# Substitutions in a minibinder against a TfoX/Sxy family protein

The target is a bacterial TfoX/Sxy family protein.

Target sequence: MPPDPTLVIRLREACLPHGAVEKSMFGGLAFMVRGHMACGILGRDLMARVGPPAAAAALGRPGVRPMDFTGRPLAGYLYVGPAGTRTDRMLADWVRACVSFVGSLPPRTTGSPRRRAPGKKSGTAGVKAAKSGSRRSPRG

Starting binder sequence: QLAFEDKPPDDLDDRDIEEIVRFGEARILERARRRLAVLFVYVMSVEGSPLVSPRAKRQLLELYREYLEVVERQ

Predicted structure:
């Protein structure tokens, strides 16, 4: 099931000013901001990460439904049907809310977790001699 | 009840993925369309995560694709 081509074009335009990075996946499309998924498309619906207070406040709006896996809502995420994205202004408002929330989060690094600080140079404070000897250096 | 329900998707780890896959496979014929969106979010959230092994990422993606296939048959 490909994402709705018209909604794709519209969402790309709405996301462009925010510097979002587009990522494809089967059935859908995601827009990433600072390494977080801000919004996306699945079929004809918008997936929107607006954060928990905004999500709760929006549940009465046209086409808005909670996203849930077990019957419990995924906090901060909404599923927004065509009625909630009917105009480009409505879509831009959703995108702005998503980008605002995601922008408040710590950025996700793309760096390798492989980076280890060389902590062995701390002289006497915590000699990390990588030796298997029974080295107990109590320090004060 | 389920540990993964209490976590932002950014914080999921291998044990969460195992639980998600087990729960999702057992119930694939129910609410597939509703669950598909959360699975999409989970896949995207773990893609660059150092907390989730490549094997767990693949298992989650496979679950998502199974759900997508069910939804497409409707």
């Amino acid at each position: 099931m490909p994402p709705d081509p018209t909604l794709v074009i519209r969402l790309r335009e709405a996301c462009l000013p925010h510097g979002a990075v587009e990522k494809s996946m089967f059935g859908g499309l995601a827009f990433m901001v600072r390494g977080h998924m801000a919004c996306g498309i699945l079929g004809r619906d918008l997936m929107a990460r607006v954060g928990p207070p905004a999500a709760a406040a929006a549940l009465g709006r046209p086409g808005v439904r909670p996203m849930d896996f077990t019957g419990r809502p995924l906090a901060g995420y909404l599923y927004v049907g065509p009625a909630g994205t009917r105009t480009d202004r409505m879509l831009a408002d959703w995108v702005r809310a998503c980008v605002s929330f995601v922008g408040s989060l710590p950025p996700r690094t793309t760096g390798s977790p492989r980076r280890r600080a060389p902590g062995k140079k701390s002289g006497t404070a915590g000699v990390k001699a990588a030796k298997s000897g029974s080295r107990r250096s109590p320090r004060g | 009840q389920l540990a993964f329900e209490d976590k932002p998707p950014d914080d999921l780890d291998d044990r969460d993925i195992e639980e998600i896959v087990r729960f999702g496979e057992a119930r694939i014929l129910e609410r597939a369309r509703r669950r598909l969106a959360v699975l999409f979010v989970y896949v995207m959230s773990v893609e660059g995560s150092p907390l989730v092994s490549p094997r767990a990422k693949r298992q989650l993606l496979e679950l998502y694709r199974e759900y997508l296939e069910v939804v497409e048959r409707q």

All structures and binding effects here are computed, not measured, and may be mistaken.

## Candidate 1: proline 9 to tyrosine

In the starting binder, the first parent sequence, loop residue Pro9 rests against target Leu74 and Tyr77. Upon substitution, the complex is predicted to form far less readily. No reliable pose emerges, so contacts cannot explain the loss.

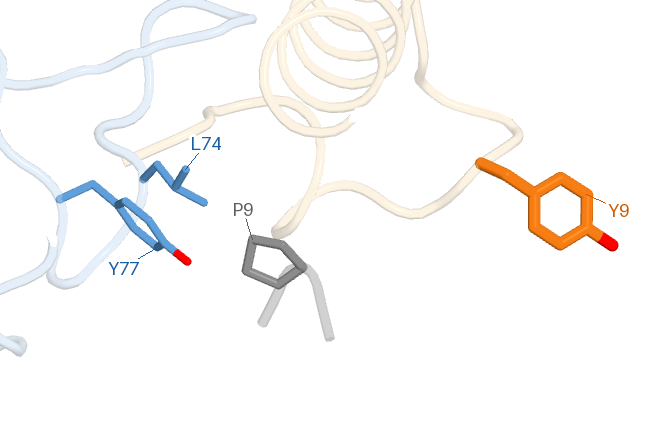
Proline 9 to tyrosine, overlaid on the parent pose, with the old side chain gray, the new one orange, and target Leu74 and Tyr77 blue. The close-ups each come from a single predicted structure, whose polar contacts are dashed; the discussion ignores those that don't recur across predictions.

## Candidate 2: proline 9 to phenylalanine

The same proline, beside target Leu74 and Tyr77, becomes phenylalanine. Following this substitution, the complex shows greatly impaired predicted binding. Phe9 keeps both partners, but binder Asp10 loses its salt bridge to target Arg49. Both aromatic results suggest that the loop needs proline's rigidity or compactness.

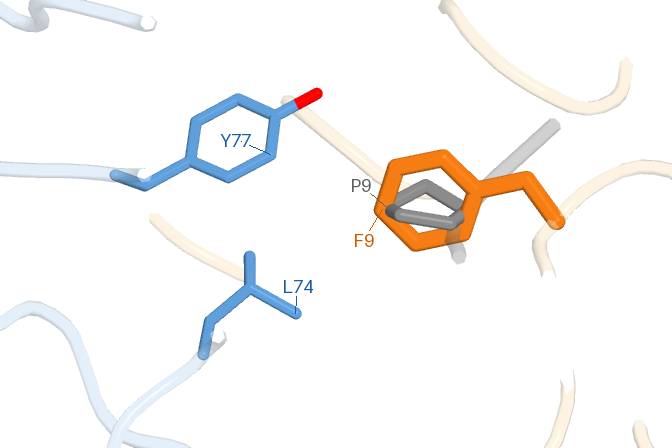
Proline 9 to phenylalanine, with target Leu74 and Tyr77.

## Candidate 3: aspartate 10 to lysine, valine 38 to leucine, leucine 39 to phenylalanine

Binder Asp10 hydrogen-bonds to target His36 and pairs with Arg49 and Arg108. In helix 2, Val38 touches target Met67, Asp68 and Phe69, and Leu39 also meets Phe69. The change seems to hurt predicted binding badly. The binder cannot be placed with confidence. Lysine may repel the arginines, though its effect is not isolated.

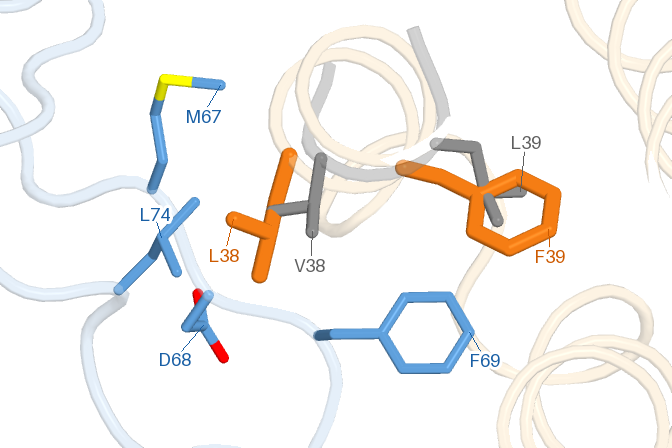
Valine 38 to leucine and leucine 39 to phenylalanine, overlaid on the parent pose, with target Met67, Asp68, Phe69 and Leu74.

## Candidate 4: tyrosine 64 to isoleucine

Tyr64, in binder helix 3, lies against target Met25 and Phe26 and hydrogen-bonds to the latter's backbone. Swap in isoleucine and the design ends up a weaker predicted binder. Ile64 touches only Phe26, without the hydrogen bond, so tyrosine's reach and hydroxyl probably matter.

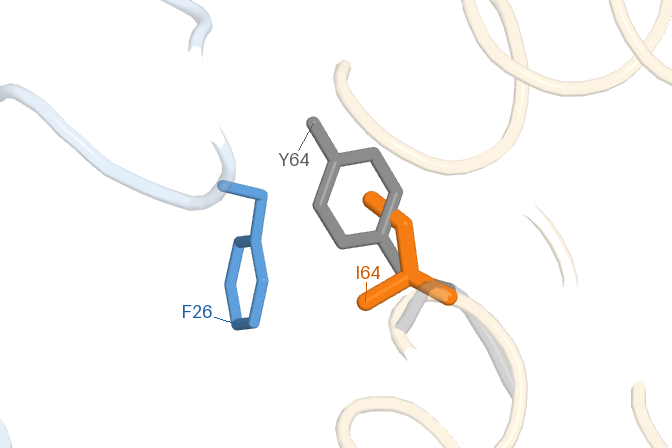
Tyrosine 64 to isoleucine beside target Phe26, with the parent binder overlaid on the new pose.

## Candidate 5: leucine 39 to tryptophan

Binder Leu39 leans on target Phe69. Tryptophan versus the parent sequence in predicted binding: advantage to the candidate, which becomes the parent. Trp39 still meets Phe69, while binder Ile20 loses that contact. Aromatic packing may help, but no new partner explains the gain.

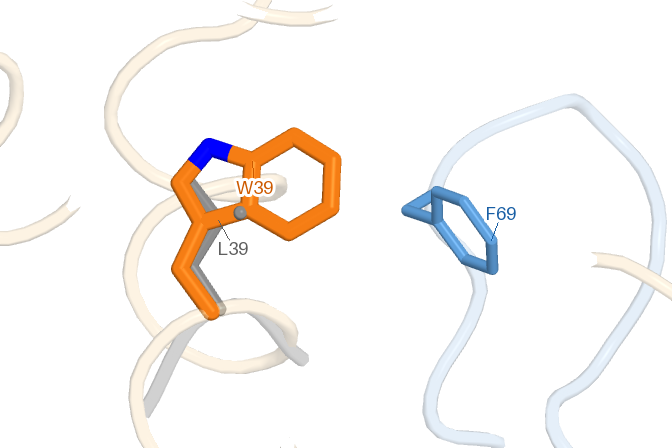
Leucine 39 to tryptophan, with target Phe69.

## Candidate 6: aspartate 10 to glutamate, alanine 37 to proline, glutamate 66 to arginine

Binder Asp10 engages target His36, Arg49 and Arg108. Ala37 in helix 2 touches target Tyr79, and Glu66 in helix 3 has no lasting partner. Upon these substitutions, the complex is predicted to form more readily, and all three carry forward.

Glu10 keeps the His36 hydrogen bond and Arg49 salt bridge, and touches Arg108 without the ion pairing. Pro37 adds target Leu42, Met47 and Met67, while Arg66 makes no steady contact. Proline's ring plausibly fills a hydrophobic hollow, although the credit cannot be divided.

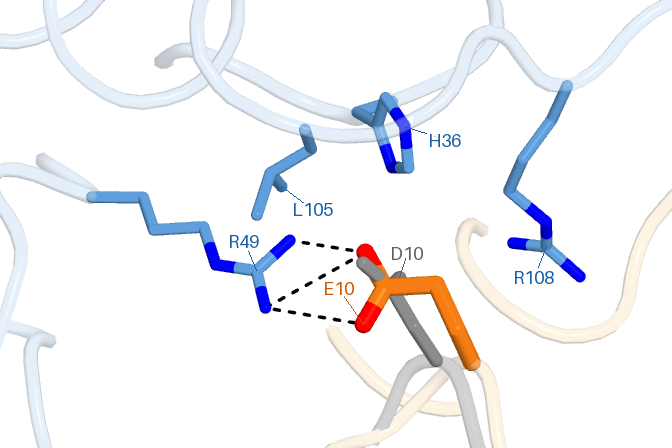
Aspartate 10 to glutamate, with target His36, Arg49, Leu105 and Arg108.

## Candidate 7: glutamate 72 to glutamine

Glu72, late in binder helix 3, touches target Met1 and hydrogen-bonds to its backbone. Following the substitution, predicted binding is essentially unchanged, and the parent stays. Gln72 keeps the contact without the hydrogen bond, suggesting that neither bond nor charge contributes much.

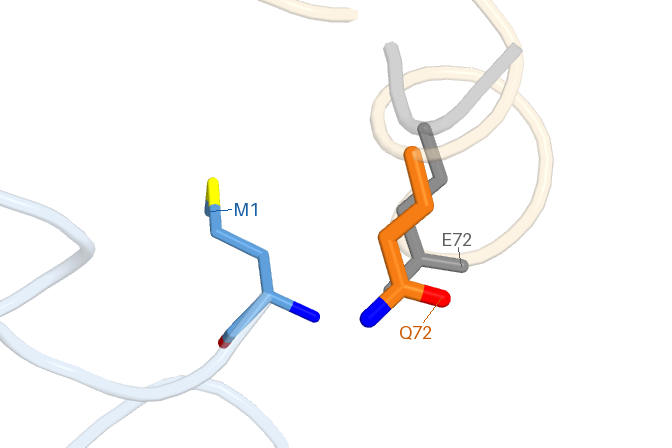
Glutamate 72 to glutamine, with target Met1.

## Candidate 8: leucine 36 to alanine

Leu36, in binder helix 2, sits against target Leu42. The change seems to hurt modelled binding severely. Ala36 has no steady partner, and neighbouring Pro37 loses target Met47 and Met67. Leucine's length probably helps seat this turn on the hydrophobic strands.

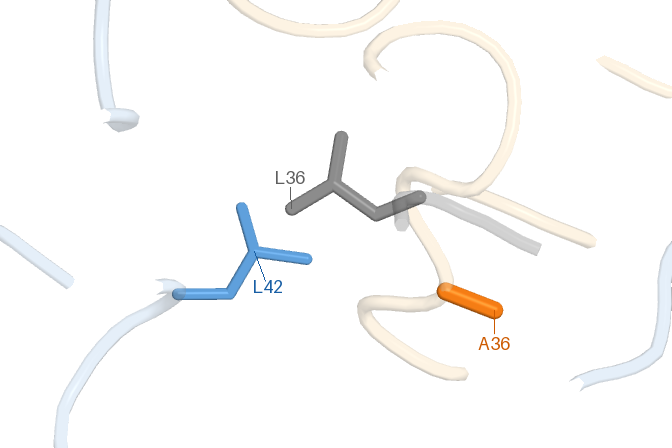
Leucine 36 to alanine, with target Leu42.

## Candidate 9: phenylalanine 40 to tryptophan, serine 45 to threonine, arginine 65 to lysine

Phe40, in binder helix 2, nestles among target Met25, Gly28, Leu29, Ala30, Met37, Leu42 and Met47. Binder Ser45 hydrogen-bonds through its backbone to target Arg108, and binder Arg65 touches target Phe26. Swap in all three and the design ends up a much weaker predicted binder.

Trp40 trades packing against Met25 for a hydrogen bond to its backbone and reaches Phe26. Thr45 keeps the Arg108 bond, and Lys65 loses contact. The larger ring may crowd the pocket, but it is not tested alone.

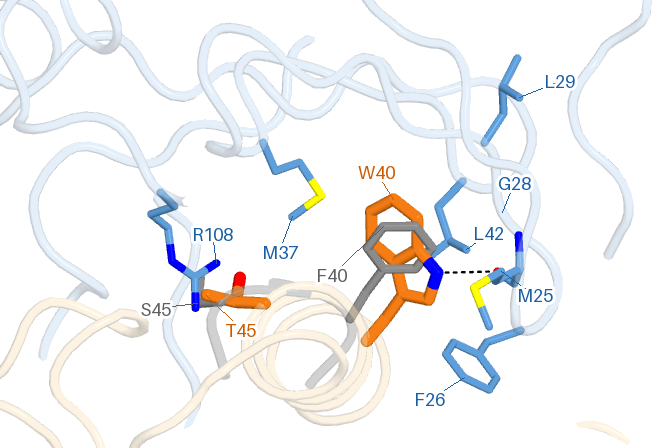
Phenylalanine 40 to tryptophan and serine 45 to threonine, with target Met25, Phe26, Gly28, Leu29, Met37, Leu42 and Arg108.

## Candidate 10: phenylalanine 40 to tryptophan, glutamate 72 to valine

Binder Phe40 occupies that pocket, and Glu72 meets target Met1. This pair versus the parent sequence in predicted binding: a large advantage to the parent. Trp40 again bonds to the Met25 backbone, now losing target Leu42 and Met47, and Val72 disengages. Tryptophan, common to both losses, is the likelier cause.

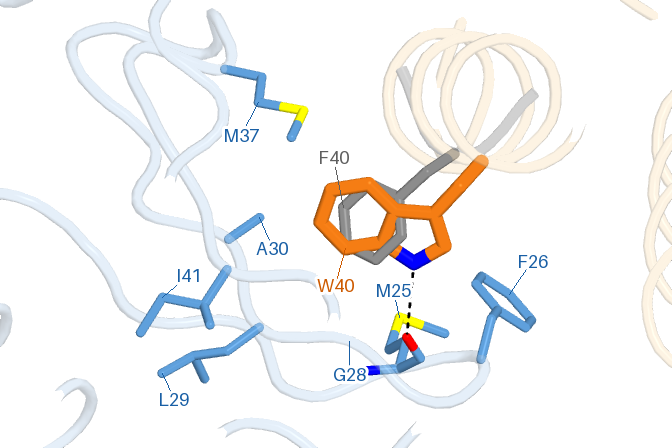
Phenylalanine 40 to tryptophan, with target Met25, Phe26, Gly28, Leu29, Ala30, Met37 and Ile41.

## Candidate 11: glutamate 10 to tyrosine, arginine 34 to tyrosine, glutamate 72 to leucine

Binder Glu10 and Arg34 (helix 2) form salt bridges with target Arg49 and Asp68 respectively, while Glu72 bonds to target Met1. Upon substitution, the complex is expected to form far less readily. Tyr10 lies against target His36 and Arg108, Tyr34 only grazes Asp68 and Phe69, and Leu72 still touches Met1. The lost charge pairs are a plausible cause.

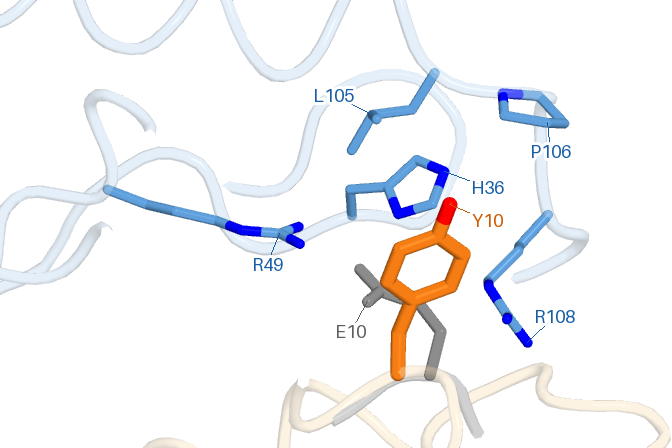
Glutamate 10 to tyrosine, with target His36, Arg49, Leu105, Pro106 and Arg108.

## Candidate 12: arginine 65 to lysine

Arg65, in binder helix 3, rests on target Phe26. Following this substitution alone, computed binding is about the same, and the parent stays. Lys65 keeps the contact, presumably through a similar aliphatic stem. This points to the other substitutions in candidate 9 as the source of that loss.

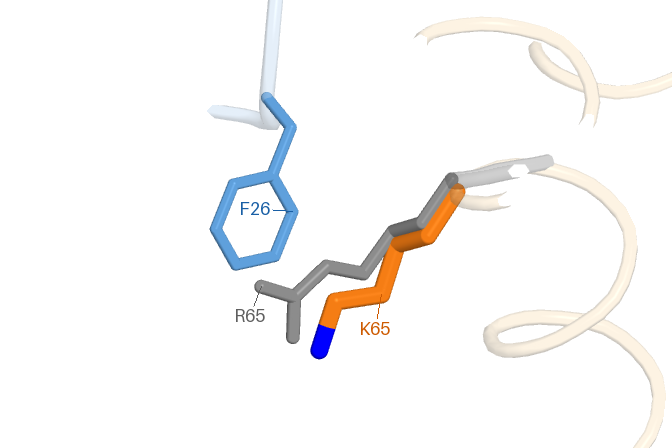
Arginine 65 to lysine, with target Phe26.

## Candidate 13: tryptophan 39 to leucine, glutamate 62 to alanine

Binder Trp39 touches target Phe69, while Glu62 in helix 3 has no stable contact. The change seems to help predicted binding, and this becomes the parent sequence.

Leu39 keeps Phe69, binder Ile20 regains it, and binder Phe4 regains target Thr70. Ala62 has no steady partner either. Since tryptophan wins in candidate 5, the gain could reflect the altered background or an indirect effect of alanine, which favours helices.

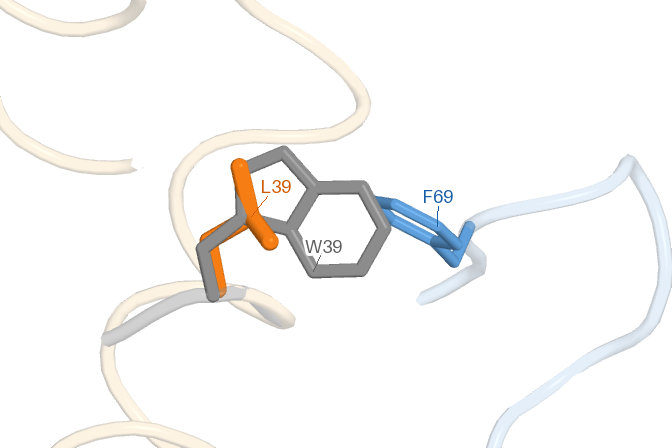
Tryptophan 39 to leucine, with target Phe69.

## Candidate 14: phenylalanine 23 to isoleucine, phenylalanine 40 to valine

Phe23, in binder helix 1, covers target Phe69 and Thr70, and binder Phe40 fills the hydrophobic pocket. Swap in this pair and the design ends up a weaker predicted binder. Ile23 loses Thr70, and Val40 no longer reaches target Gly28, Leu29 or Ala30. An underfilled pocket is a likely contributor.

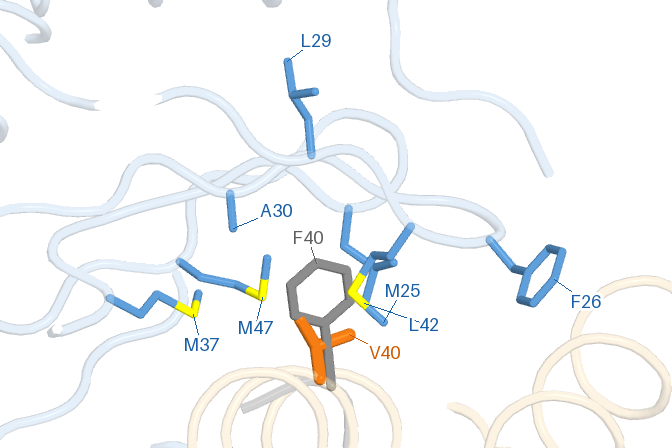
Phenylalanine 40 to valine, with target Met25, Phe26, Leu29, Ala30, Met37, Leu42 and Met47.

## Candidate 15: glutamate 5 to tyrosine, leucine 39 to isoleucine, phenylalanine 40 to proline

Binder loop residue Glu5 hydrogen-bonds to target Thr70 and pairs with Arg72. Binder Leu39 meets target Phe69, and Phe40 sits in its pocket. Candidate versus parent sequence in modelled binding: a large advantage to the parent.

Tyr5 keeps its neighbours without the polar bonds, Ile39 keeps Phe69, and Pro40 touches only target Met25. Proline probably leaves the pocket largely empty and may distort the helix, though the lost salt bridge could also matter.

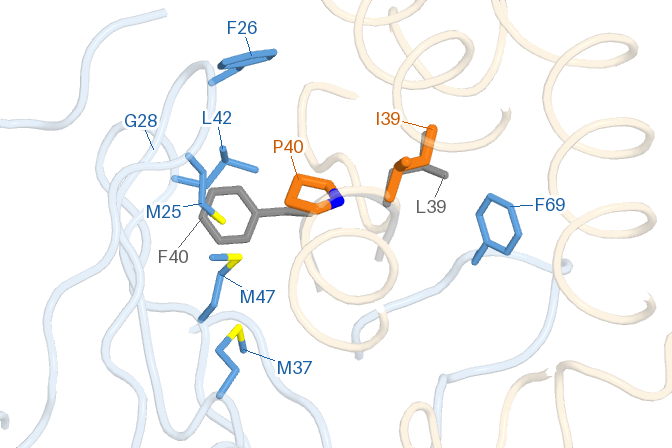
Phenylalanine 40 to proline and leucine 39 to isoleucine, with target Met25, Phe26, Gly28, Met37, Leu42, Met47 and Phe69.

## Candidate 16: phenylalanine 23 to leucine

Binder Phe23 contacts target Phe69 and Thr70. Upon substitution, the complex is predicted to form about as readily, and the parent stays. Leu23 keeps only Phe69, while binder Arg31 gains a salt bridge to target Asp68. The ring appears dispensable, which casts more suspicion on Val40 in candidate 14.

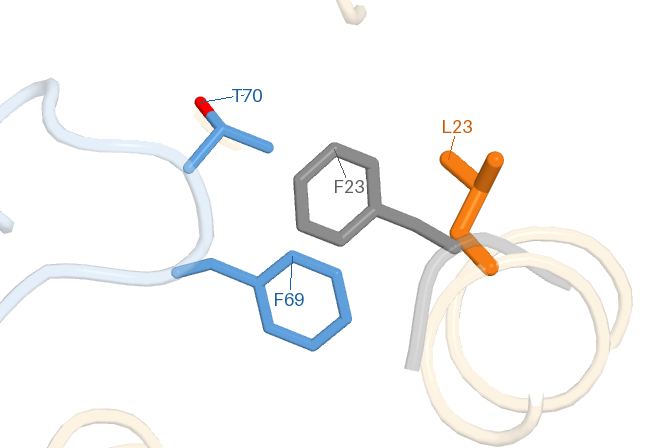
Phenylalanine 23 to leucine, with target Phe69 and Thr70.

## Candidate 17: phenylalanine 4 to lysine, tyrosine 64 to glutamate

Binder loop residue Phe4 touches target Phe69 and Thr70, while binder Tyr64 meets target Met25 and Phe26. Following the substitutions, the complex shows sharply impaired predicted binding. Neither new residue holds a contact, and the binder shifts position. Charges probably suit these largely nonpolar patches poorly.

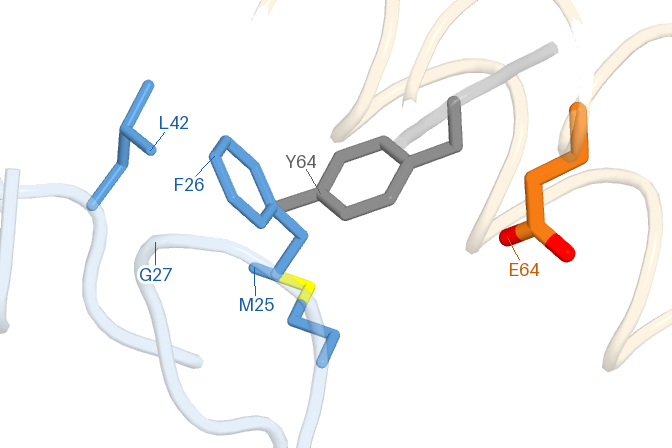
Tyrosine 64 to glutamate, with target Met25, Phe26, Gly27 and Leu42.

## Candidate 18: leucine 2 to isoleucine, phenylalanine 4 to valine, proline 8 to alanine

In the binder's opening loop, Leu2 brushes target Thr70, Phe4 rests on target Phe69 and Thr70, and Pro8 skims target Arg49. The change seems to do little to predicted binding, and the parent stays. Ile2 settles against Thr70, Val4 only grazes Phe69, and Ala8 still skims Arg49. New hydrogen bonds from binder Glu5 to the target backbone may offset the lost ring.

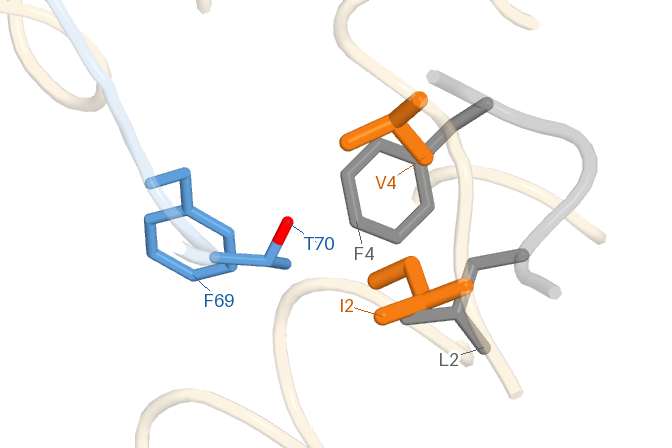
Phenylalanine 4 to valine and leucine 2 to isoleucine, with target Phe69 and Thr70.

## The final design and what the predictions favour

Candidate 13 is the best design, with a confidently modelled interface and far better predicted binding than the start. It carries aspartate 10 to glutamate, alanine 37 to proline, glutamate 62 to alanine and glutamate 66 to arginine.

Final sequence: QLAFEDKPPEDLDDRDIEEIVRFGEARILERARRRLPVLFVYVMSVEGSPLVSPRAKRQLLALYRRYLEVVERQ

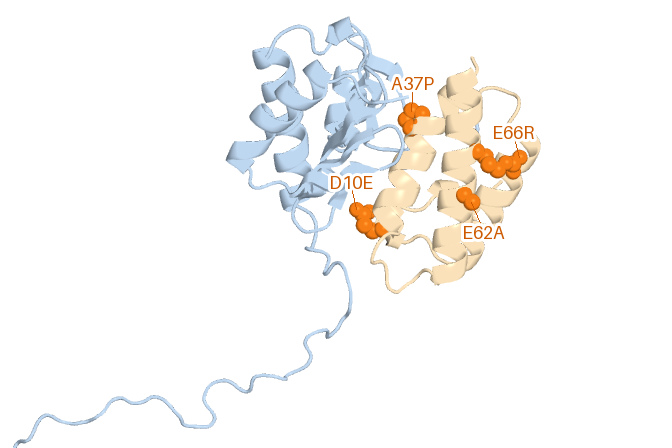
The final complex, with the target pale blue, the binder pale orange and side chains that differ from the start as orange spheres.

The predictions favour a binder whose helix 2 lays a hydrophobic face on the target's strands, with phenylalanine in the pocket at 40, leucine at 36 and probably proline at 37. Binder position 39 suits a hydrophobe against target Phe69, and position 64 suits tyrosine against target Met25 and Phe26. Around this core, they favour proline at 9 and, on evidence from combined substitutions, an acid at 10 facing target Arg49 and arginine at 34 facing target Asp68. Binder positions 23, 65 and 72 tolerate conservative changes.

The predictions disfavour aromatics at 9, alanine at 36 and replacing Tyr64. Every candidate that removes the acid at 10 or changes the size of the side chain at 40 is also predicted to bind less well.